Student: The target is a bacterial OsmC family protein: MSLAEVTFPGGKKVDVDIKGLKVKTDQPKLSGGDGTAPSPFDLFFASIASCSGFYALSFCQSKGIETEGLKVSLDVDKDEEKGLISKINIEVTLPEQFPDKYKDAILRSIDLCTVKKNILNAPDFNLELK

The starting nanobody, numbered sequentially along its chain, is: QVQLVESGGGLVQPGGSLRLSCAASRSSFSGDNVGWYRQAPGKERESVASHLFNGALYYADSVKGRFTISRDNAKNTVYLQMNSLKPEDTAVYYCTTESFTSREQSWGQGTQVTVSS

Predicted starting complex, target first:
């Protein structure tokens, strides 16, 4: 049983069934798609942002801190020479009532993001035809 | 905010060549996807060629093998080399950029390409 399986509903769309849940992807118009869903590369950023958000959320829940006003945003710096991302910037906006004593602790918690860990310790890739 | 200016259009006989240029002012193409669209009279604007920030290239089937897109980030300029031109290539050619963060497209004013004997 595969972790994820893809289907091809037409055009440049590639849908992913992962653990019984469906994720839609498309390509932007400049790449020949219809722009109707995030690209696979957009999902790479979405995985980082949502993982960071989950750690921020879990921290607040564990301390009984209300999450109204909690925001996590992601932006990037690009290396055009290599066609790669050179820096991923994650910004956290804390709720107004967030205790000062926890400000360093929540940042340390967010830094434990599993997606980030697997990027910094990249897995091997294996490609086969069946 | 980004202003795009196309140049290099003109009248050419079938089989001829033209090189289109698109220069951006006020801001860089750096990190954006860039491309060329065209619009023939009475038709919808259609994608012609794209040069993505990661170096990937995309071409419409109707122009593959005849057109080549390139970019020079130092000059903030994108080019479209058009060879083996056909009457069907007659159109206004537009340069466009797509913001990496917003997917918002910016457009130039267009340059006319006419392929006729």
């Amino acid at each position: 049983m595969s972790l994820a399986e893809v289907t091809f509903p037409g055009g440049k769309k590639v849908d992913v069934d992962i653990k019984g849940l469906k994720v839609k992807t498309d390509q932007p118009k400049l790449s020949g798609g219809d722009g109707t869903a995030p690209s696979p590369f957009d999902l790479f950023f979405a995985s980082i942002a949502s993982c960071s958000g989950f750690y921020a959320l879990s921290f607040c829940q564990s301390k009984g801190i209300e999450t109204e006003g909690l925001k996590v945003s992601l932006d990037v710096d690009k290396d055009e020479e290599k066609g790669l991302i050179s820096k991923i910037n994650i910004e956290v906006t804390l709720p107004e009532q967030f205790p000062d004593k926890y400000k360093d602790a929540i940042l340390r918690s967010i830094d434990l993001c599993t997606v980030k860990k697997n990027i910094l310790n990249a897995p091997d890739f294996n490609l086969e035809l069946k | 905010q980004v202003q795009l200016v196309e140049s290099g259009g003109g009248l050419v006989q079938p089989g001829g060549s033209l090189r289109l240029s698109c220069a951006a002012s006020r801001s860089s193409f750096s990190g954006d996807n860039v491309g060329w669209y065209r619009q023939a009279p009475g038709k919808e604007r259609e994608s012609v060629a794209s040069h993505l920030f990661n170096g990937a290239l995309y071409y419409a089937d109707s122009v593959k093998g005849r057109f080549t897109i390139s970019r020079d980030n130092a000059k903030n300029t994108v080019y479209l080399q058009m060879n083996s031109l056909k009457p069907e290539d007659t159109a206004v050619y537009y340069c466009t950029t797509e913001s990496f963060t917003s997917r918002e497209q910016s457009w130039g004013q267009g340059t006319q390409v006419t392929v006729s004997s």

Tutor: All structures and binding changes here are computed predictions rather than measurements.

Student: Does L52F with F100I hold the target more firmly than the starting design does?

Tutor: No, it is predicted to hold less firmly. Originally, binder Leu52 rests against target Leu30, and binder Phe100 against target Phe45, Val76 and Lys78. The candidate has no reliable pose, and either substitution could be responsible.

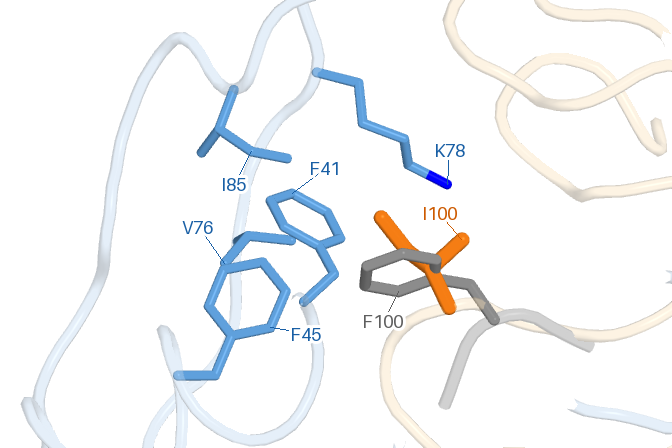
F100I near target Phe45, Val76 and Lys78, with the old side chain gray, the new orange and target residues blue. These views use one predicted model apiece and draw its polar contacts as dashes; the text goes by what most predictions agree on, which may be fewer bonds.

Student: Does G31D with D32N outperform the starting design?

Tutor: No, it is predicted to underperform. In CDR1, Gly31's backbone hydrogen-bonds to target Lys78 and Glu80, while binder Asp32 grazes that lysine. Replacing glycine may disturb this close approach, but the new arrangement is uncertain.

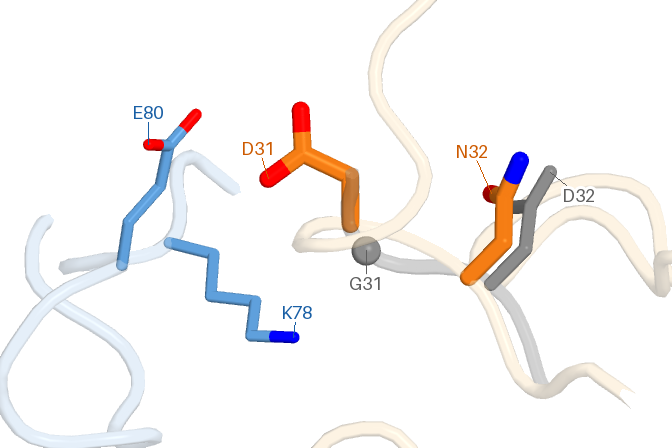
G31D and D32N beside target Lys78 and Glu80.

Student: I only want candidates that improve binding. Does E98Q with Q105L qualify?

Tutor: It qualifies; predicted binding goes up. In CDR3, Glu98 lies against target Leu30, whereas Gln98 only brushes it and neighbouring Pro28. Binder position 105 goes from grazing Leu30 to packing against target Lys29 and Leu30, plausibly a better hydrophobic match. Both substitutions enter the current lead.

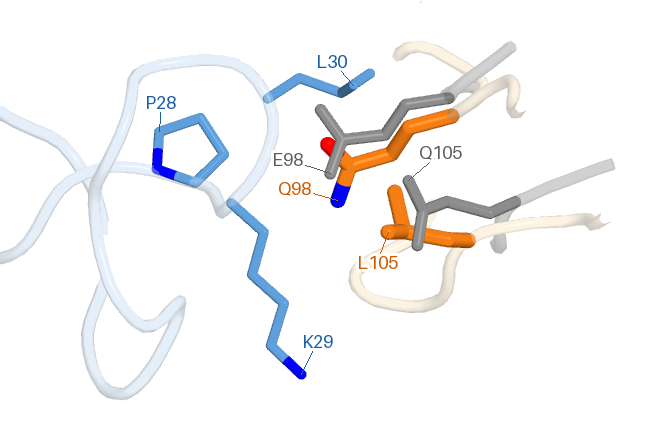
E98Q and Q105L beside target Pro28, Lys29 and Leu30.

Student: Does S30N with S50Q leave binding intact?

Tutor: No, it severely impairs predicted binding. Binder Ser30 hydrogen-bonds to target Glu80, and binder Ser50 to the backbone of target Leu30. Longer amides may not fit where these small hydroxyls do, though the candidate cannot be placed reliably.

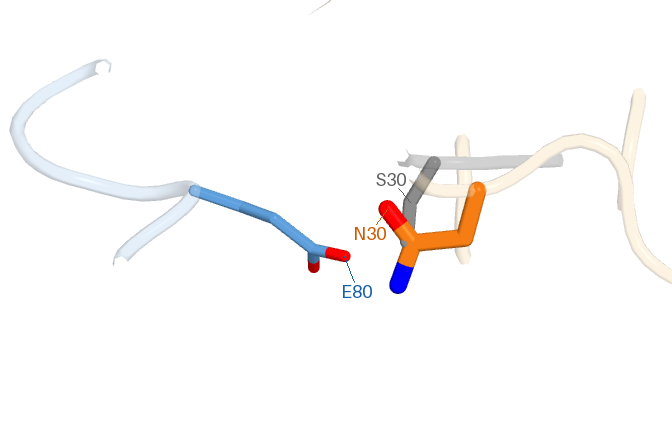
S30N overlaid on the lead's pose, near target Glu80.

Student: What's the outcome of S50V, F100L and L105K together?

Tutor: A large predicted reduction. Valine lacks the hydroxyl that bonds to target Leu30, leucine lacks the ring lying against target Phe41, Phe45 and Val76, and lysine could bring like charge near target Lys29. Without a dependable pose, all three remain suspects.

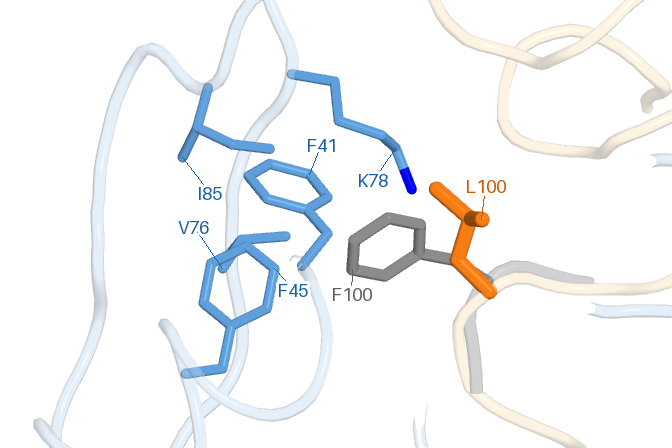
F100L overlaid on the lead's pose, near target Phe41, Phe45 and Val76.

Student: Does G35D with F53M grip more firmly than the current lead?

Tutor: No, far less firmly, by prediction. Binder Gly35 skims target Leu30, and Phe53 in CDR2 leans on target Lys78 and Gly83. Adding charge beside leucine or losing the ring could hurt, but the new contacts are unresolved.

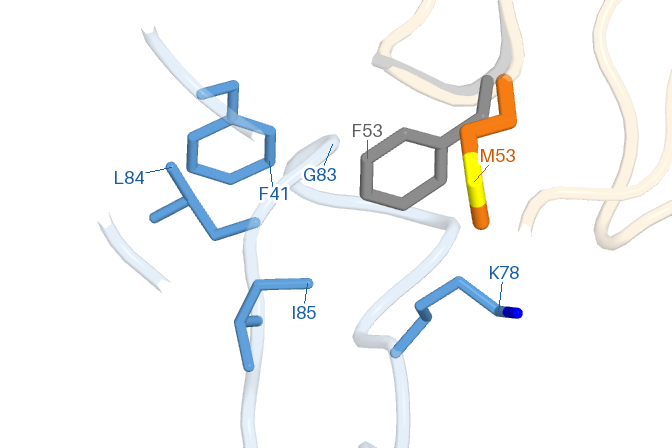
F53M overlaid on the lead's pose, near target Lys78 and Gly83.

Student: Does F53W outperform the current lead?

Tutor: Yes, by a wide predicted margin. Tryptophan keeps phenylalanine's contacts with target Lys78 and Gly83 and also reaches Leu84 and Ile85. Its larger ring probably buries more of this nonpolar strand surface. The lead now carries Trp53.

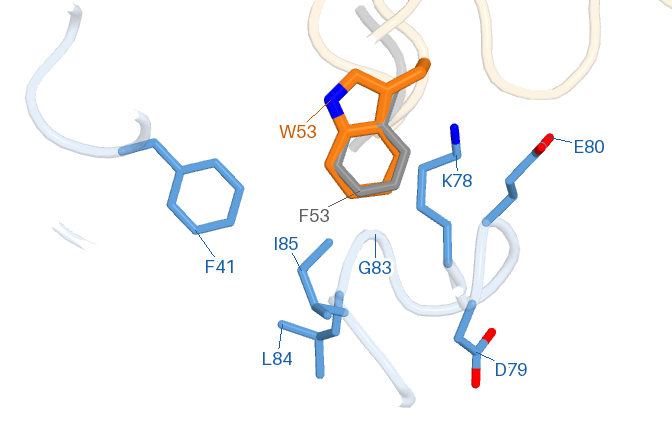
F53W beside target Lys78, Gly83, Leu84 and Ile85.

Student: Does N54L qualify as an improvement?

Tutor: It doesn't; predicted binding drops sharply. Binder position 54 trades target Gly83 for Phe41 and Leu84. Meanwhile, binder Trp53 loses target Gly83 and Leu84 and gains Val76, suggesting that leucine displaces its neighbour from a favorable seat.

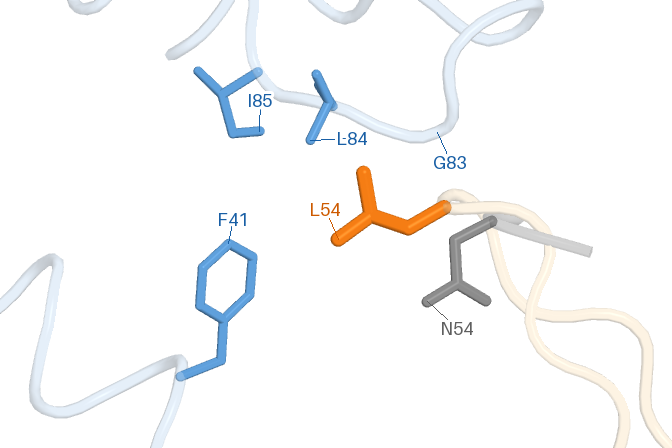
N54L beside target Phe41, Gly83 and Leu84.

Student: Does G31L leave binding intact?

Tutor: No, it impairs modelled binding. Leucine meets target Lys78, but glycine's backbone bond to target Glu80 disappears. Binder Trp53 and Asn54 also leave target Gly83, and binder Phe100 leaves Lys78. New backbone bonds to that lysine apparently fail to compensate.

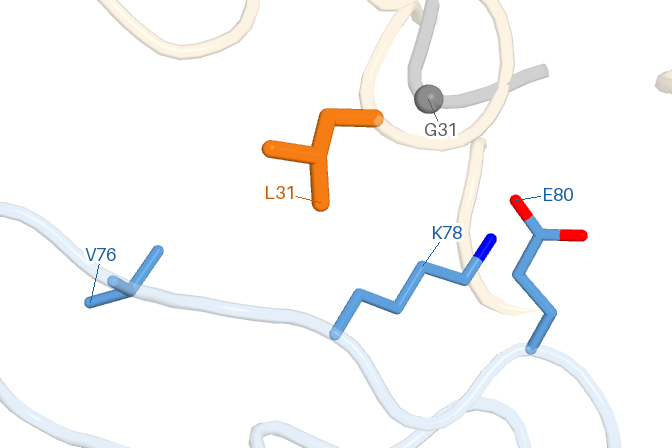
G31L beside target Val76, Lys78 and Glu80.

Student: What's the outcome of L52T?

Tutor: No meaningful predicted shift. Leucine's packing against target Leu30 gives way to threonine's light touch on Leu30 and Ser31, so that packing seems dispensable here. The lead keeps Leu52.

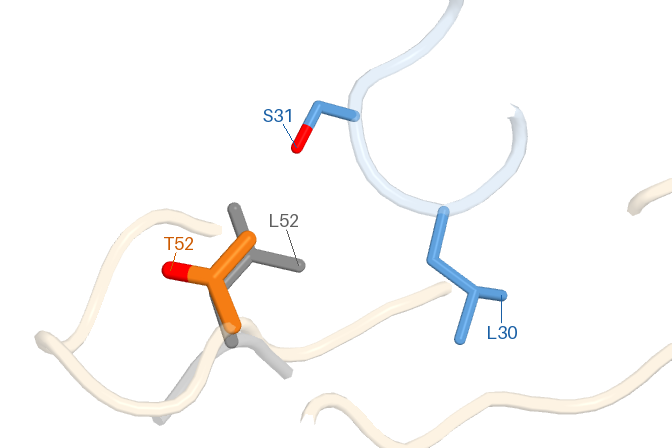
L52T beside target Leu30 and Ser31.

Student: Do Y58L, S99A and R103Y together hold the target more firmly?

Tutor: Yes, more firmly in the prediction. Binder Arg103 only grazes target Gly35, whereas tyrosine nestles against target Pro28, Gly35 and Asp42, hydrogen-bonding to Asp42 and the Ser39 backbone. Binder Leu58 settles against target Ser31, which Tyr58 merely brushes, and position 99 has no steady contact either way. Tyr103's ring and hydroxyl look useful, though their effect isn't isolated. All three substitutions join the lead.

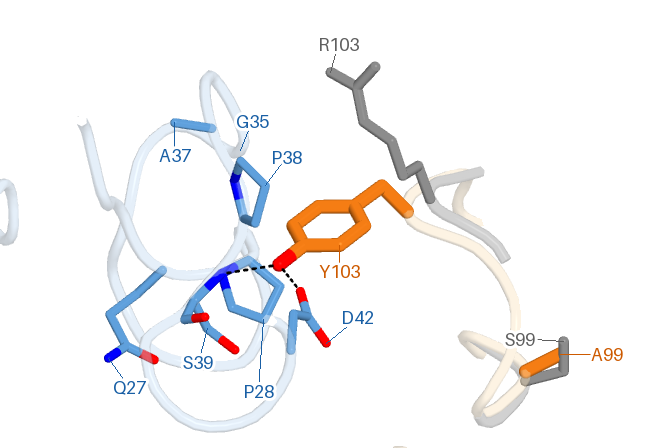
R103Y and S99A with target Pro28, Gly35, Ser39 and Asp42.

Student: Does T101M with Y103R outperform that lead?

Tutor: No, it is expected to underperform. Binder position 101 only skims target Asp75 with either residue. Arg103 bonds to the backbone of target Gly35 but gives up tyrosine's packing and its bonds to target Ser39 and Asp42, the likelier cause.

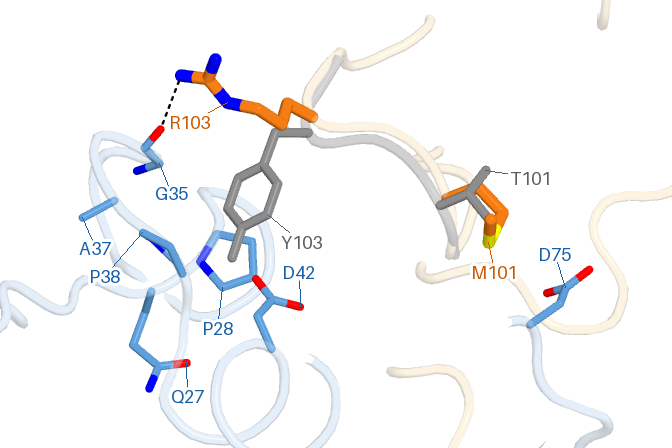
Y103R and T101M with target Gly35, Asp42 and Asp75.

Student: Does G31L with Y103F make the cut?

Tutor: It doesn't; computed binding goes down. Lacking a hydroxyl, phenylalanine loses the bonds to target Ser39 and Asp42 and lies against Gly35, Ala37 and Pro38. Binder Leu31 again swaps the bond to target Glu80 for contact with Lys78. Since G31L is unfavorable alone, the hydroxyl's contribution remains unclear.

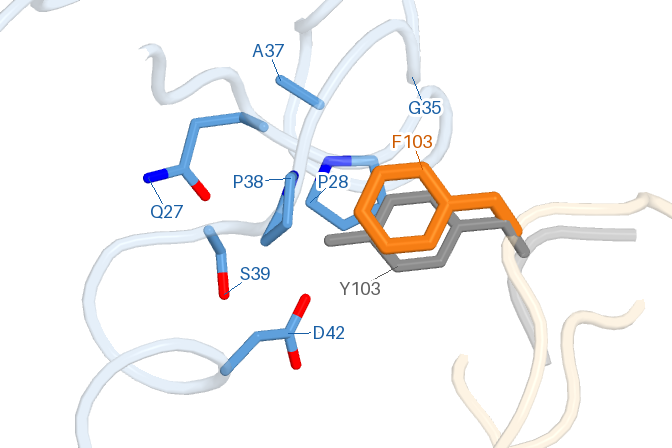
Y103F beside target Gly35, Ala37, Pro38, Ser39 and Asp42.

Student: Does binding stay intact with G31L, L52T and F100I?

Tutor: No, predicted binding suffers badly. Binder Leu31 loses the bond to target Glu80, and position 52 shifts from target Leu30 to Ser31. Binder Ile100 meets target Phe41 instead of Phe45, Val76 and Lys78. Binder Trp53 also loses much of its packing, so the disruption appears to spread.

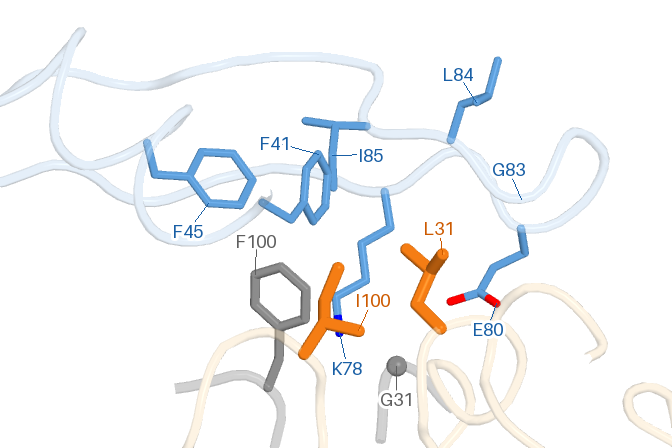
F100I and G31L with target Phe41, Phe45, Lys78 and Glu80.

Student: What's the outcome of S30Y, G31D and L58Q?

Tutor: A large predicted reduction. Binder positions 30 and 31 both lose their hydrogen bonds to target Glu80. The new aspartate forms a salt bridge with target Lys78 but sits near Glu80's like charge. Those costs seem to outweigh both the bridge and binder Gln58's new bond to the backbone of target Ser31.

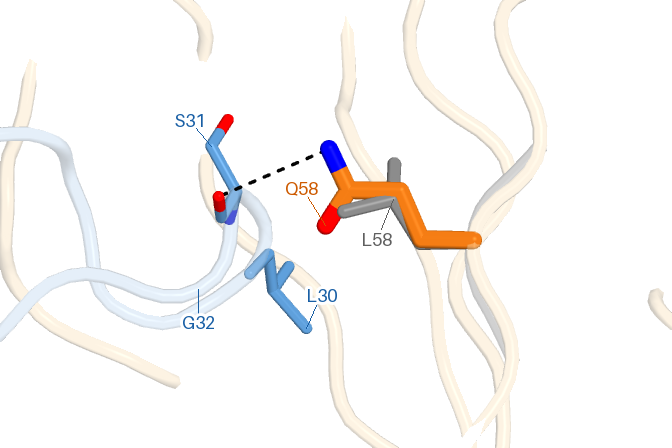
L58Q beside target Leu30, Ser31 and Gly32.

Student: Does Q98I bind more firmly than the current lead?

Tutor: No, it is predicted to bind far less firmly. Binder Gln98 only brushes target Pro28 and Leu30, and the candidate has no trustworthy pose, so the contacts don't explain this loss.

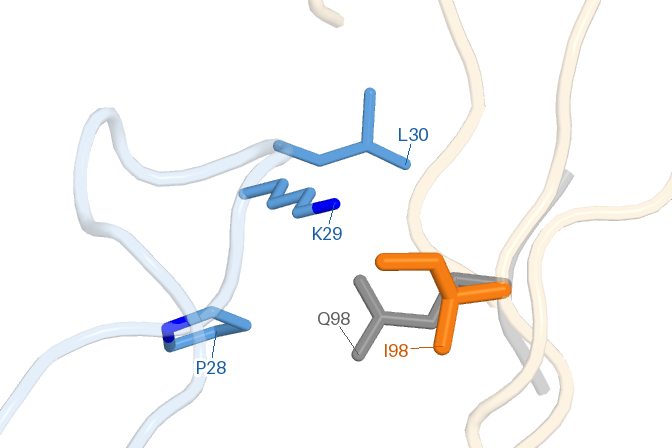
Q98I overlaid on the lead's pose, near target Pro28, Lys29 and Leu30.

Student: Does F100I alone outperform the current lead?

Tutor: No, it falls far short in the prediction. Phenylalanine spans target Phe45, Val76 and Lys78, while isoleucine scarcely reaches that lysine. A shorter, branched side chain apparently cannot replace the broad ring.

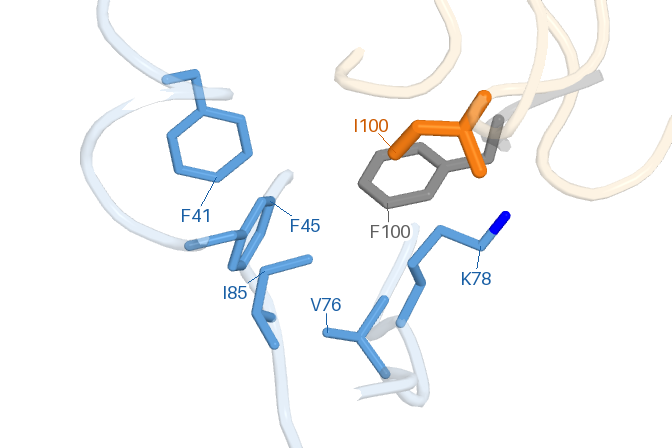
F100I beside target Phe45, Val76 and Lys78.

Student: Which design is best overall?

Tutor: The one carrying F53W, Y58L, E98Q, S99A, R103Y and Q105L. Its predicted binding is far better than the starting design's, with moderate confidence in the interface. Its sequence is: QVQLVESGGGLVQPGGSLRLSCAASRSSFSGDNVGWYRQAPGKERESVASHLWNGALLYADSVKGRFTISRDNAKNTVYLQMNSLKPEDTAVYYCTTQAFTSYELSWGQGTQVTVSS

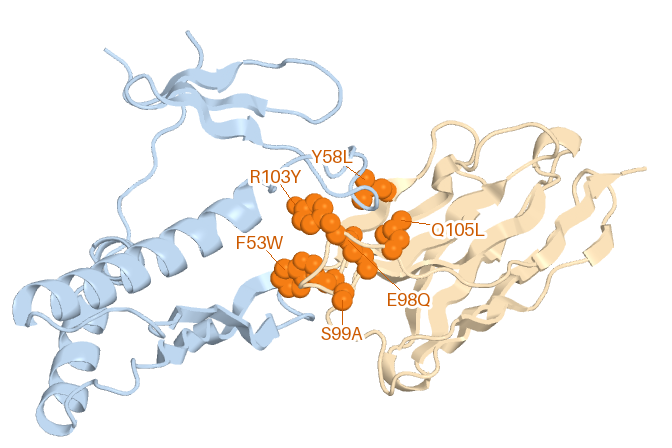
The final complex, with the target pale blue, the binder pale orange and substituted side chains as orange spheres.

Student: What does this target want from a binder?

Tutor: The predictions favor three aromatic binder residues. Trp53 covers target Lys78, Gly83, Leu84 and Ile85, and Phe100 covers target Phe45, Val76 and Lys78; single substitutions support both. Tyr103, supported only by combined changes, adds packing and hydrogen bonds to target Ser39 and Asp42.

They also favor small binder residues at key hydrogen bonds: Ser30 and Gly31 for target Glu80, and Ser50 for the backbone of target Leu30. Binder Asn33, Leu52 and Leu105 surround that leucine, with threonine tolerated at 52.

In the binder, they argue against leucine at 31 or 54 and isoleucine at 98 or 100. Extra hydrophobic contact appears worthwhile only when it leaves the existing rings and hydrogen bonds in place.